Fitting a minibinder to ribosomal RNA methyltransferase H

A tryptophan sits in a loop of ribosomal RNA large subunit methyltransferase H from Alphaproteobacteria, offering a broad aromatic surface to pack against. This enzyme is our target, and the binder is a helical miniprotein of 64 residues. All structures and binding effects described here are computed rather than measured.

Target sequence: MRLLIAAVGKLRDAPEAALSADYIERAANAGRQIGFKSVDIVEVEAKPSGDSRGEAGALFRATPDDARKILLDERGAEWTSRQLAEKLARWRDDGLPCATFWIGGADGVSQSVKDNADEKLAFGRQTWPHRLVRVMIAEQVYRALTILCRTPYHRD

Starting binder: SSEMVEFFVKRGREDPALRAYFIWMMREVQSDDEEKFSDLKEAFPELSREEIKAAAKEVYEELQ

Folding the sequences together gives this model.
Amino acid sequence: MRLLIAAVGKLRDAPEAALSADYIERAANAGRQIGFKSVDIVEVEAKPSGDSRGEAGALFRATPDDARKILLDERGAEWTSRQLAEKLARWRDDGLPCATFWIGGADGVSQSVKDNADEKLAFGRQTWPHRLVRVMIAEQVYRALTILCRTPYHRD
Amino acid sequence: SSEMVEFFVKRGREDPALRAYFIWMMREVQSDDEEKFSDLKEAFPELSREEIKAAAKEVYEELQ
């Protein structure tokens, strides 16, 4: 199964970009031994920038067919790291080709993105800035894969 | 502010990469960086500027 994070907006030289890339690389290395072919992050933009309909289209175009689509949204469900790991393992075992995590821009996502999501996930009840959400989901994907590998990283 | 401190300290102790990033962020907040203050204010809207700065100092000290 492929894991993809599709995020609206470029972080450029921000420290969050470097940190997210590090977790994605660590996650990709862990995932290959346990049936995850790749872990990647892609940045998408609308033209013009900030157009919510264009951002929705960009997220959809970046998303593989038949992907499980997880929207990162403060009103979503709070998954534990073990629950995320269990879902990824179940989707892998069911033969799902991809799981894609959607991160909206600074102003959030259009209703079409919300309506097309298969799952909605929150990191607590806080509203996190989109670049911190990017760091957090990259770390959580890595953490979930370490649980599946039984690598000593996650503690309950 | 204990919720903010608990979150960043717990996560920063679990991974050296997060620790380094959180130390840097908390230093920026203590130095009145508006972007990093704004990020934390958005996440913890109930906290005052003074409460966020105090929590940032505590996180910084705990992660040293």
């Amino acid at each position: 199964m492929r894991l993809l994070i599709a995020a609206v907006g470029k972080l450029r030289d921000a420290p969050e970009a470097a940190l997210s890339a590090d977790y994605i690389e660590r996650a990709a290395n862990a995932g290959r031994q346990i049936g995850f072919k790749s872990v990647d992050i892609v940045e998408v933009e609308a033209k013009p920038s900030g157009d919510s309909r264009g951002e929705a289209g960009a997220l959809f175009r970046a998303t593989p067919d038949d992907a499980r689509k997880i929207l990162l949204d403060e009103r979503g469900a709070e998954w534990t790291s073990r629950q995320l790991a269990e879902k990824l393992a179940r989707w892998r075992d069911d033969g799902l080709p991809c799981a894609t995590f959607w991160i909206g821009g600074a102003d959030g996502v259009s209703q079409s993105v919300k309506d097309n999501a298969d799952e909605k996930l929150a990191f607590g009840r806080q509203t996190w800035p989109h670049r911190l959400v990017r760091v957090m989901i990259a770390e959580q994907v890595y953490r979930a894969l370490t649980i599946l590998c039984r690598t000593p990283y996650h503690r309950d | 502010s204990s919720e903010m401190v608990e979150f960043f300290v717990k996560r920063g102790r679990e991974d050296p990469a997060l620790r380094a990033y959180f130390i840097w962020m908390m230093r920026e907040v203590q130095s009145d960086d508006e972007e990093k203050f704004s990020d934390l204010k958005e996440a913890f809207p109930e906290l005052s500027r003074e409460e966020i700065k105090a929590a940032a100092k505590e996180v910084y000290e705990e992660l040293q």

That tryptophan is the target's W128, and the binder surrounds it with F7 and F8 from helix 1, A43 from helix 3 and F44 from the following loop. Binder helix 2 lays L18, Y21 and W24 on the helical part of the site, while the binder's E35 and D39 form salt bridges with target R131. Each mutant is made from the best design so far, called the template, and compared with it.

The first mutant combines E3→Q and A17→L. In helix 1, E3 hydrogen-bonds to target Q126, and in helix 2, A17 only grazes target L19, Y23 and R26. The pair is worth a look, because it hardly moves predicted binding, and the template stays. Q3 keeps the hydrogen bond and L17 rests against target L19 and D22, but binder R11 loses its salt bridge to target E139. The gain and loss may cancel.

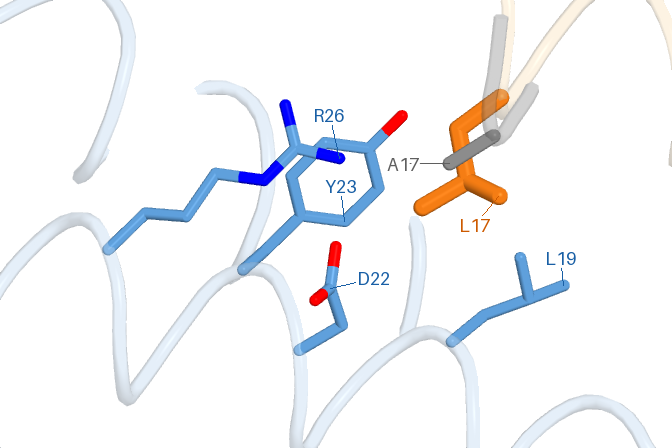
A17→L near target L19, D22, Y23 and R26, with the old side chain gray, the new one orange and target residues blue. Each close-up shows one of several predicted models, with close polar atoms joined by dashes; a bond that most other predictions lack is treated as absent in the text.

E42→Q changes a helix 3 glutamate that brushes target T127, W128 and P129. Predicted affinity turns out higher, and this mutant becomes the template. Q42 hydrogen-bonds to the backbone of T127 and packs against T127 and P129. Unlike a carboxylate, an amide can donate a hydrogen bond, which probably suits this loop.

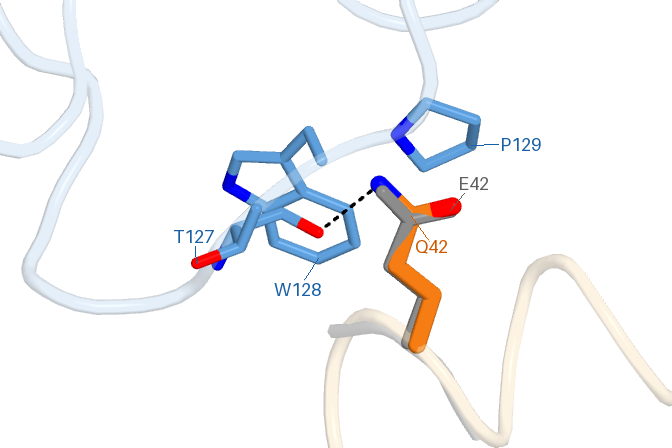
E42→Q beside target T127, W128 and P129.

F8→L and E14→D both fall in helix 1, where F8 lies against target W128 and E14 forms a salt bridge with target R143. What they do to modelled binding is reduce it, so neither is kept. D14 preserves the bridge, whereas L8 has no lasting contact with the target. The missing aromatic ring is the likelier cause, though the edits are not tested separately.

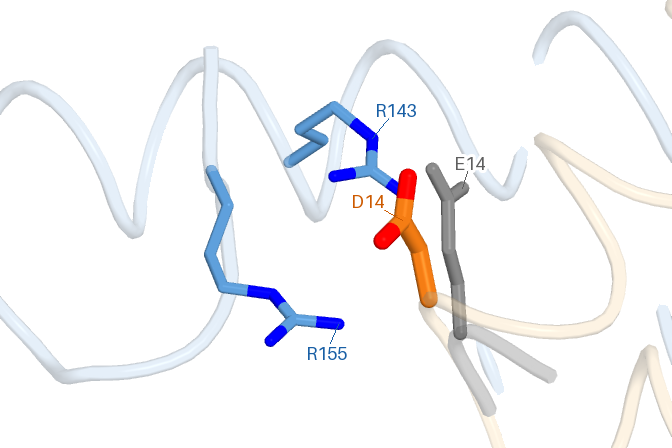
E14→D with target R143 and R155.

E35→P and A43→S alter helix 3, where E35 pairs with target R131 and A43 nestles against target Q126 and W128. With both made, the binder is expected to bind worse, and the template stands. S43 hydrogen-bonds to the target's T127 backbone and still meets W128, but P35 scarcely reaches R131. Binder F8, Y21 and Q42 also lose their packing against target W128, L132 and P129, respectively. Proline removes a charge and can distort a helix, but the serine may share the blame.

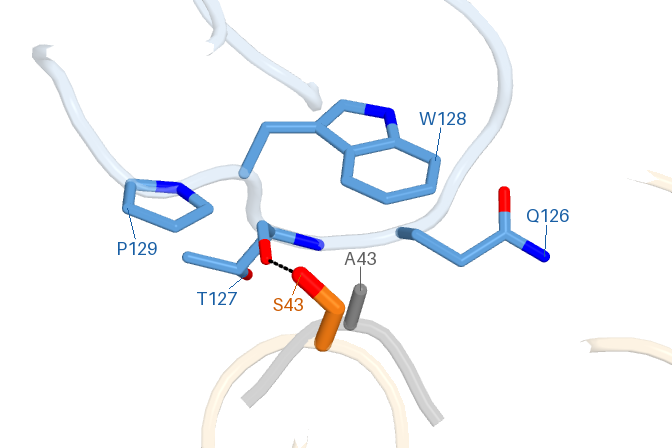
A43→S among target Q126, T127, W128 and P129.

E35→Q, on its own, replaces that same partner of target R131 with a neutral side chain of similar size. For this mutant, the interface is predicted to bind worse, and the edit is dropped. Q35 makes only slight contact with R131, and binder F8, Y21 and A43 lose their packing against target W128, L132 and Q126, respectively. Since glutamine is comfortable in helices, the lost charge is the simplest explanation covering both replacements of E35.

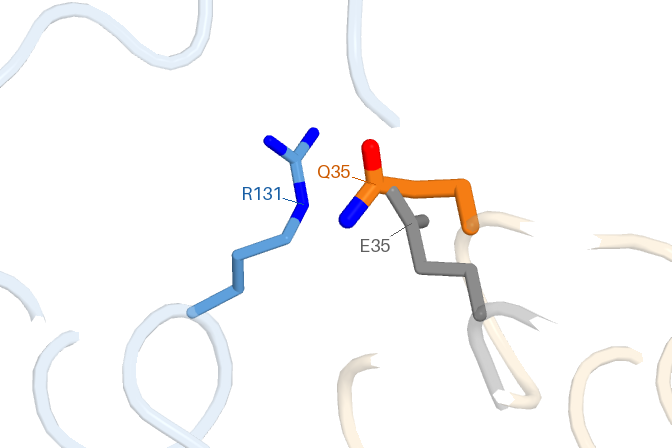
E35→Q next to target R131.

D15→S and A17→G sit where a loop leads into helix 2. D15 hydrogen-bonds to target Y23, packs against Y23 and Y153, and forms a salt bridge with R26, while A17 skims target L19, D22, Y23 and R26. With these edits, the computed verdict for binding is improvement, and both enter the template. S15 hydrogen-bonds to both tyrosines and lies against target E139, and the G17 backbone hydrogen-bonds to Y23. Smaller residues may let this turn settle closer, apparently outweighing the loss of the R26 bridge and of those from binder R11 and E14 to target E139 and R143.

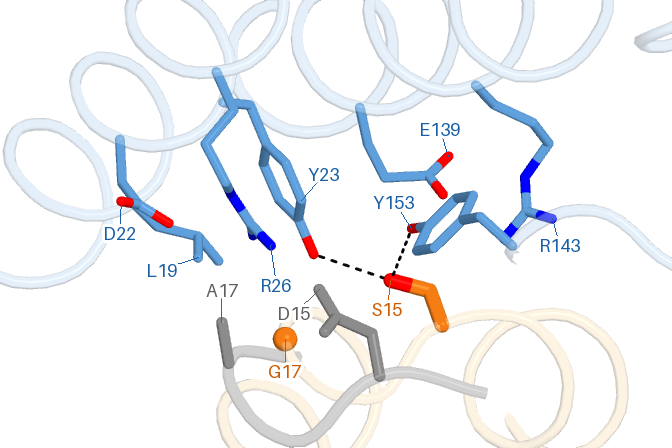
D15→S and A17→G with target L19, D22, Y23, R26, E139, R143 and Y153.

Y21→K replaces a helix 2 tyrosine that hydrogen-bonds to target E16 and packs against E16, L19 and L132. This edit deserves a look, because it severely impairs predicted binding, and it is discarded. The binder can no longer be placed with confidence, leaving no new contacts to read. Lysine could in principle pair with E16, but is probably a poor substitute for a ring lying against leucines.

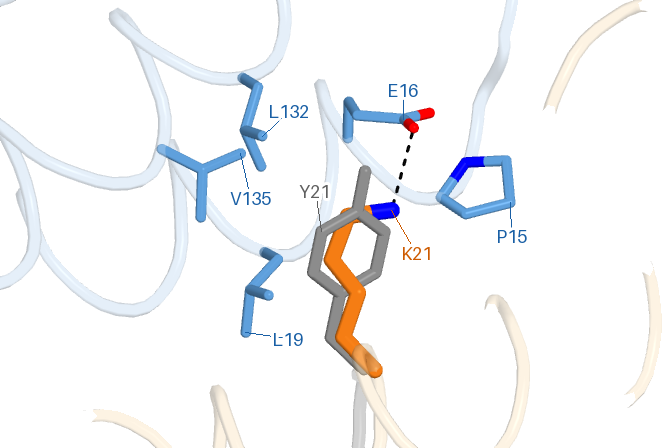
Y21→K with target P15, E16, L19, L132 and V135.

F8→Y adds a hydroxyl to a ring touching target W128, and its companion S15→Q lengthens the residue bonded to target Y23 and Y153. Predicted affinity turns out far lower, so the template is unchanged. No reliable bound arrangement emerges. Glutamine may crowd the turn, or the hydroxyl may be buried without a partner, and this mutant cannot distinguish the two.

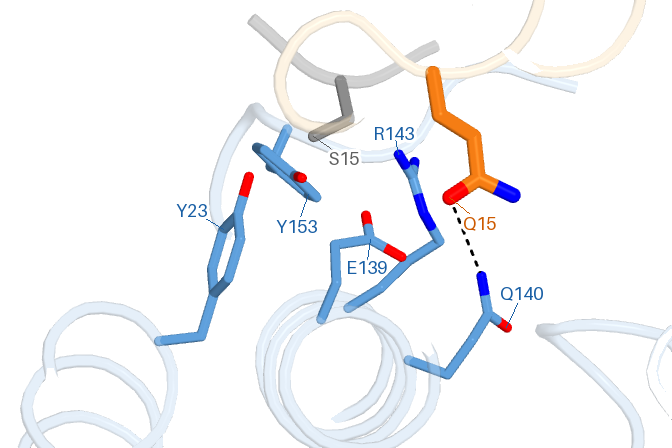
S15→Q with target Y23, E139, Q140, R143 and Y153.

K36→M and A43→E return to helix 3. K36 forms a salt bridge with target E16 while sitting near the like charge of R131, and A43 touches target Q126 and W128. The effect on modelled binding is a sharp reduction, and both are left behind. How the mutant would dock is uncertain. A charged glutamate may fit badly against the tryptophan, although removing the lysine could matter too.

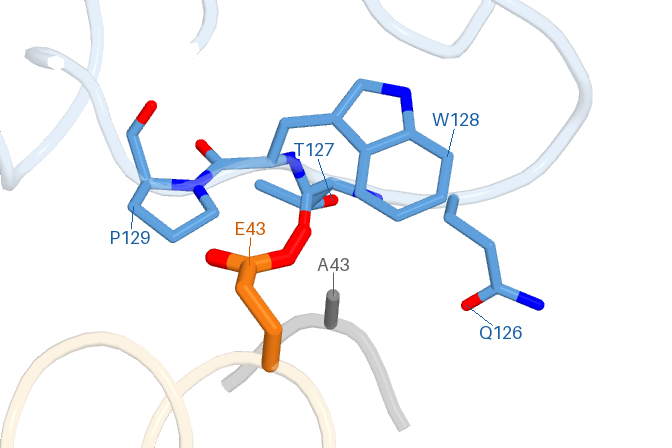
A43→E beside target Q126, T127, W128 and P129.

Y21→N comes with Q42→M, changing the ring that covers target E16, L19 and L132 and the amide bonded to the target's T127 backbone. If both are made, the binder is expected to bind far worse, so the template holds. N21 packs only against L19, M42 meets target T127 and P129 without the hydrogen bond, and binder K36 loses its bridge to E16. Both positions give something up, and both may contribute.

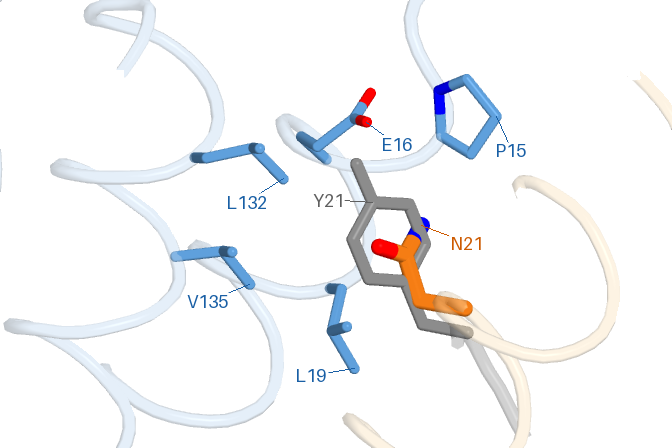
Y21→N with target P15, E16, L19, L132 and V135.

Q30→M in helix 2 and F37→L in helix 3 change residues with no consistent target contact. For this mutant, the interface is predicted to bind better, and both edits are carried forward. Neither new side chain engages the target, so the contacts do not explain the gain. A change in the binder's own packing is one possibility.

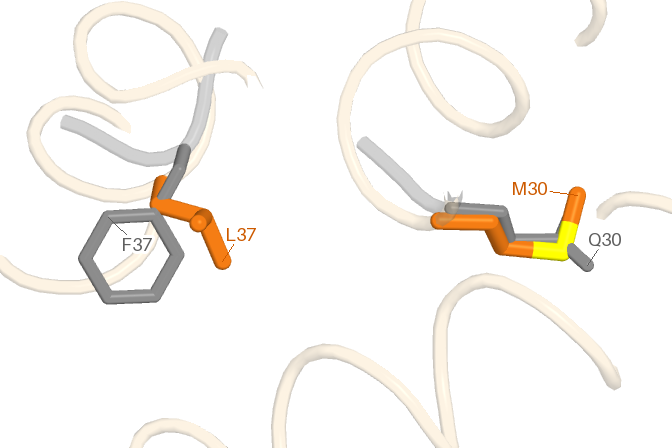
Q30→M and F37→L, with no target residue close enough to be drawn.

A43→R, made alone, puts a long, positive side chain where a methyl group meets target Q126 and W128. The computed verdict for binding is heavy impairment, and alanine stays. The mutant has no dependable placement on the target. The likely reason is that this spot has too little room for arginine, or cannot accommodate a charge.

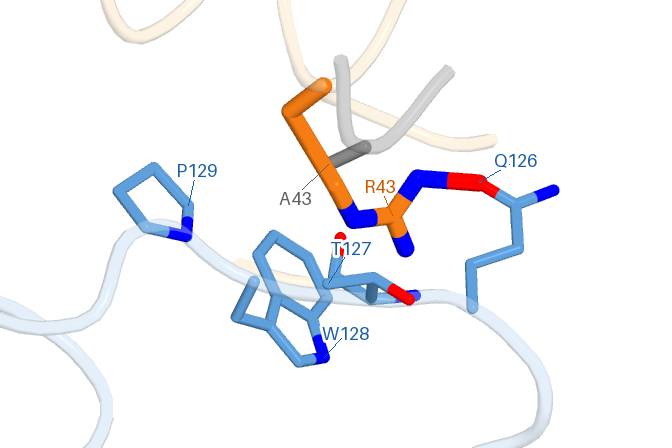
A43→R beside target Q126, T127, W128 and P129.

E14→L and Y21→W arrive together. E14 now uses its backbone to hydrogen-bond to target R143, while Y21 still bonds to target E16 and covers L19 and L132. The combination is worth examining, because it greatly weakens predicted binding, and it is not adopted. There is no trustworthy complex to inspect. Tryptophan is bulkier than tyrosine and lacks its hydroxyl, so being aromatic may not suffice here, though L14 cannot be cleared.

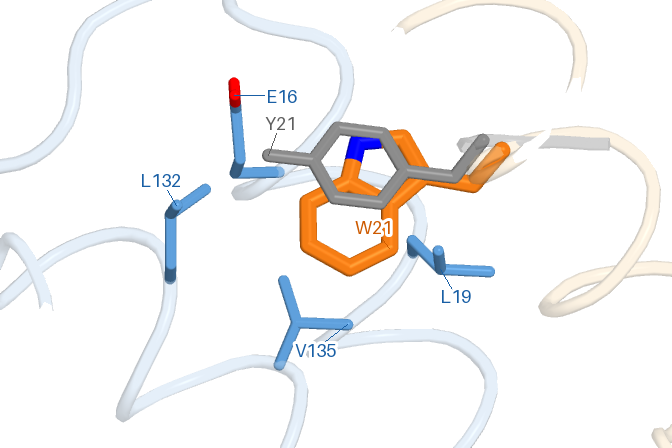
Y21→W with target E16, L19, L132 and V135.

M25→L in helix 2 and I52→L in helix 4 exchange hydrophobic residues that make no regular contact with the target. Predicted affinity turns out higher, and the template takes both. L25 just brushes target L132, L52 stays out of the interface, and binder K36 loses its bridge to target E16. These contacts hardly account for the gain, but they suggest that the bridge is dispensable.

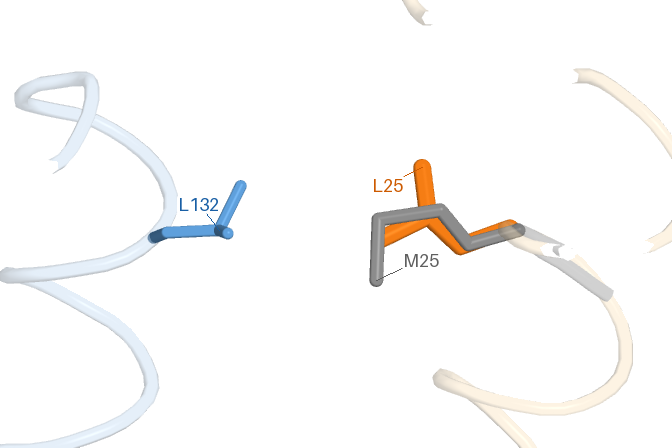
M25→L near target L132.

F44→L replaces the loop phenylalanine resting on target Q126 and W128. What it does to modelled binding is essentially nothing, and the template keeps F44. L44 still packs against W128, and binder F22 gains contact with target L132, while binder Q42 loses its bond to target T127 and A43 its packing against Q126. The interface seems able to trade contacts around a smaller hydrophobic residue here.

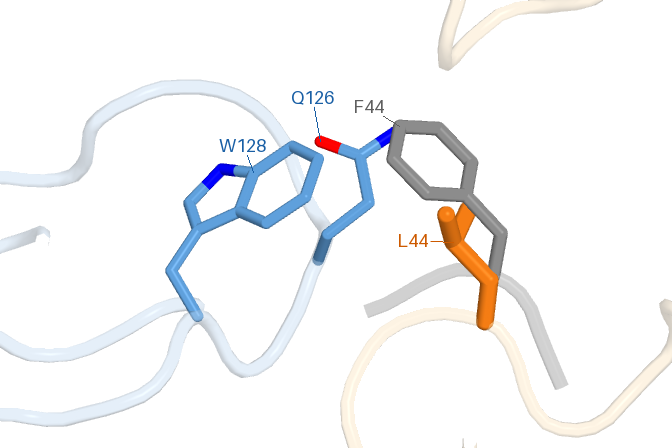
F44→L with target Q126 and W128.

D39→T and A43→D shift a negative charge along helix 3. D39 lies against target P129 and pairs with R131, and A43 sits against target Q126 and W128. With these edits, the binder is expected to bind far worse, and neither is retained. Its position on the target becomes uncertain. Threonine cannot replace the salt bridge, and aspartate brings charge to the tryptophan, so either could be responsible.

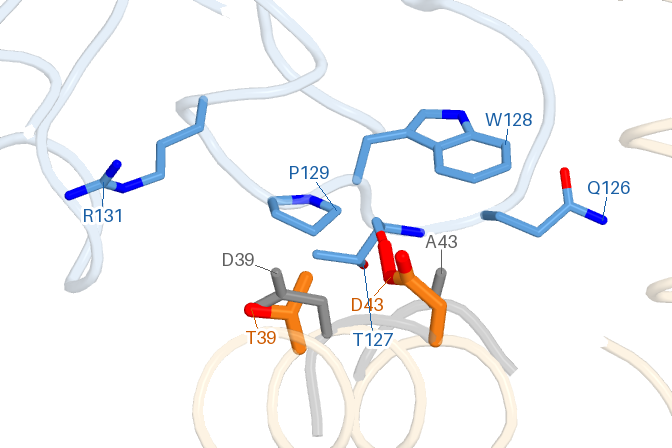
A43→D and D39→T with target Q126, T127, W128, P129 and R131.

The best design overall carries D15→S, A17→G, M25→L, Q30→M, F37→L, E42→Q and I52→L. It is predicted to bind far better than the starting binder, with a confidently modelled interface.

Final binder: SSEMVEFFVKRGRESPGLRAYFIWLMREVMSDDEEKLSDLKQAFPELSREELKAAAKEVYEELQ

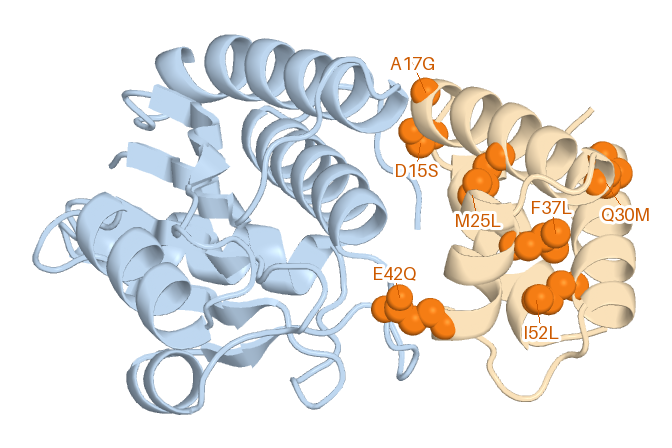
The whole final complex, with the target pale blue, the binder pale orange and side chains that differ from the start as orange spheres.

For this target, the predictions favor a hydrophobic cradle around W128, built from binder F7, F8, A43 and F44. Leucine is tolerated at 44, but both mutants that replace F8 fare worse. Position 43 appears to need a small, nonpolar side chain: arginine alone is very costly, and serine, glutamate and aspartate each appear in losing pairs. Nearby, the predictions favor acids at binder positions 35 and 39 facing target R131, with the cleaner evidence for 35, and a glutamine at 42 to bond with the target's T127 backbone.

On the target's helices, they favor keeping binder Y21, whose ring and hydroxyl suit target L19, L132, V135 and E16, alongside the untested L18 and W24. Every mutant that replaces this tyrosine is predicted to bind far worse. Near target Y23 and Y153, the preference is for a compact turn with binder S15 and G17 together. The changes to avoid are added bulk or charge at 43, loss of the acids facing R131, and loss of the tyrosine at 21.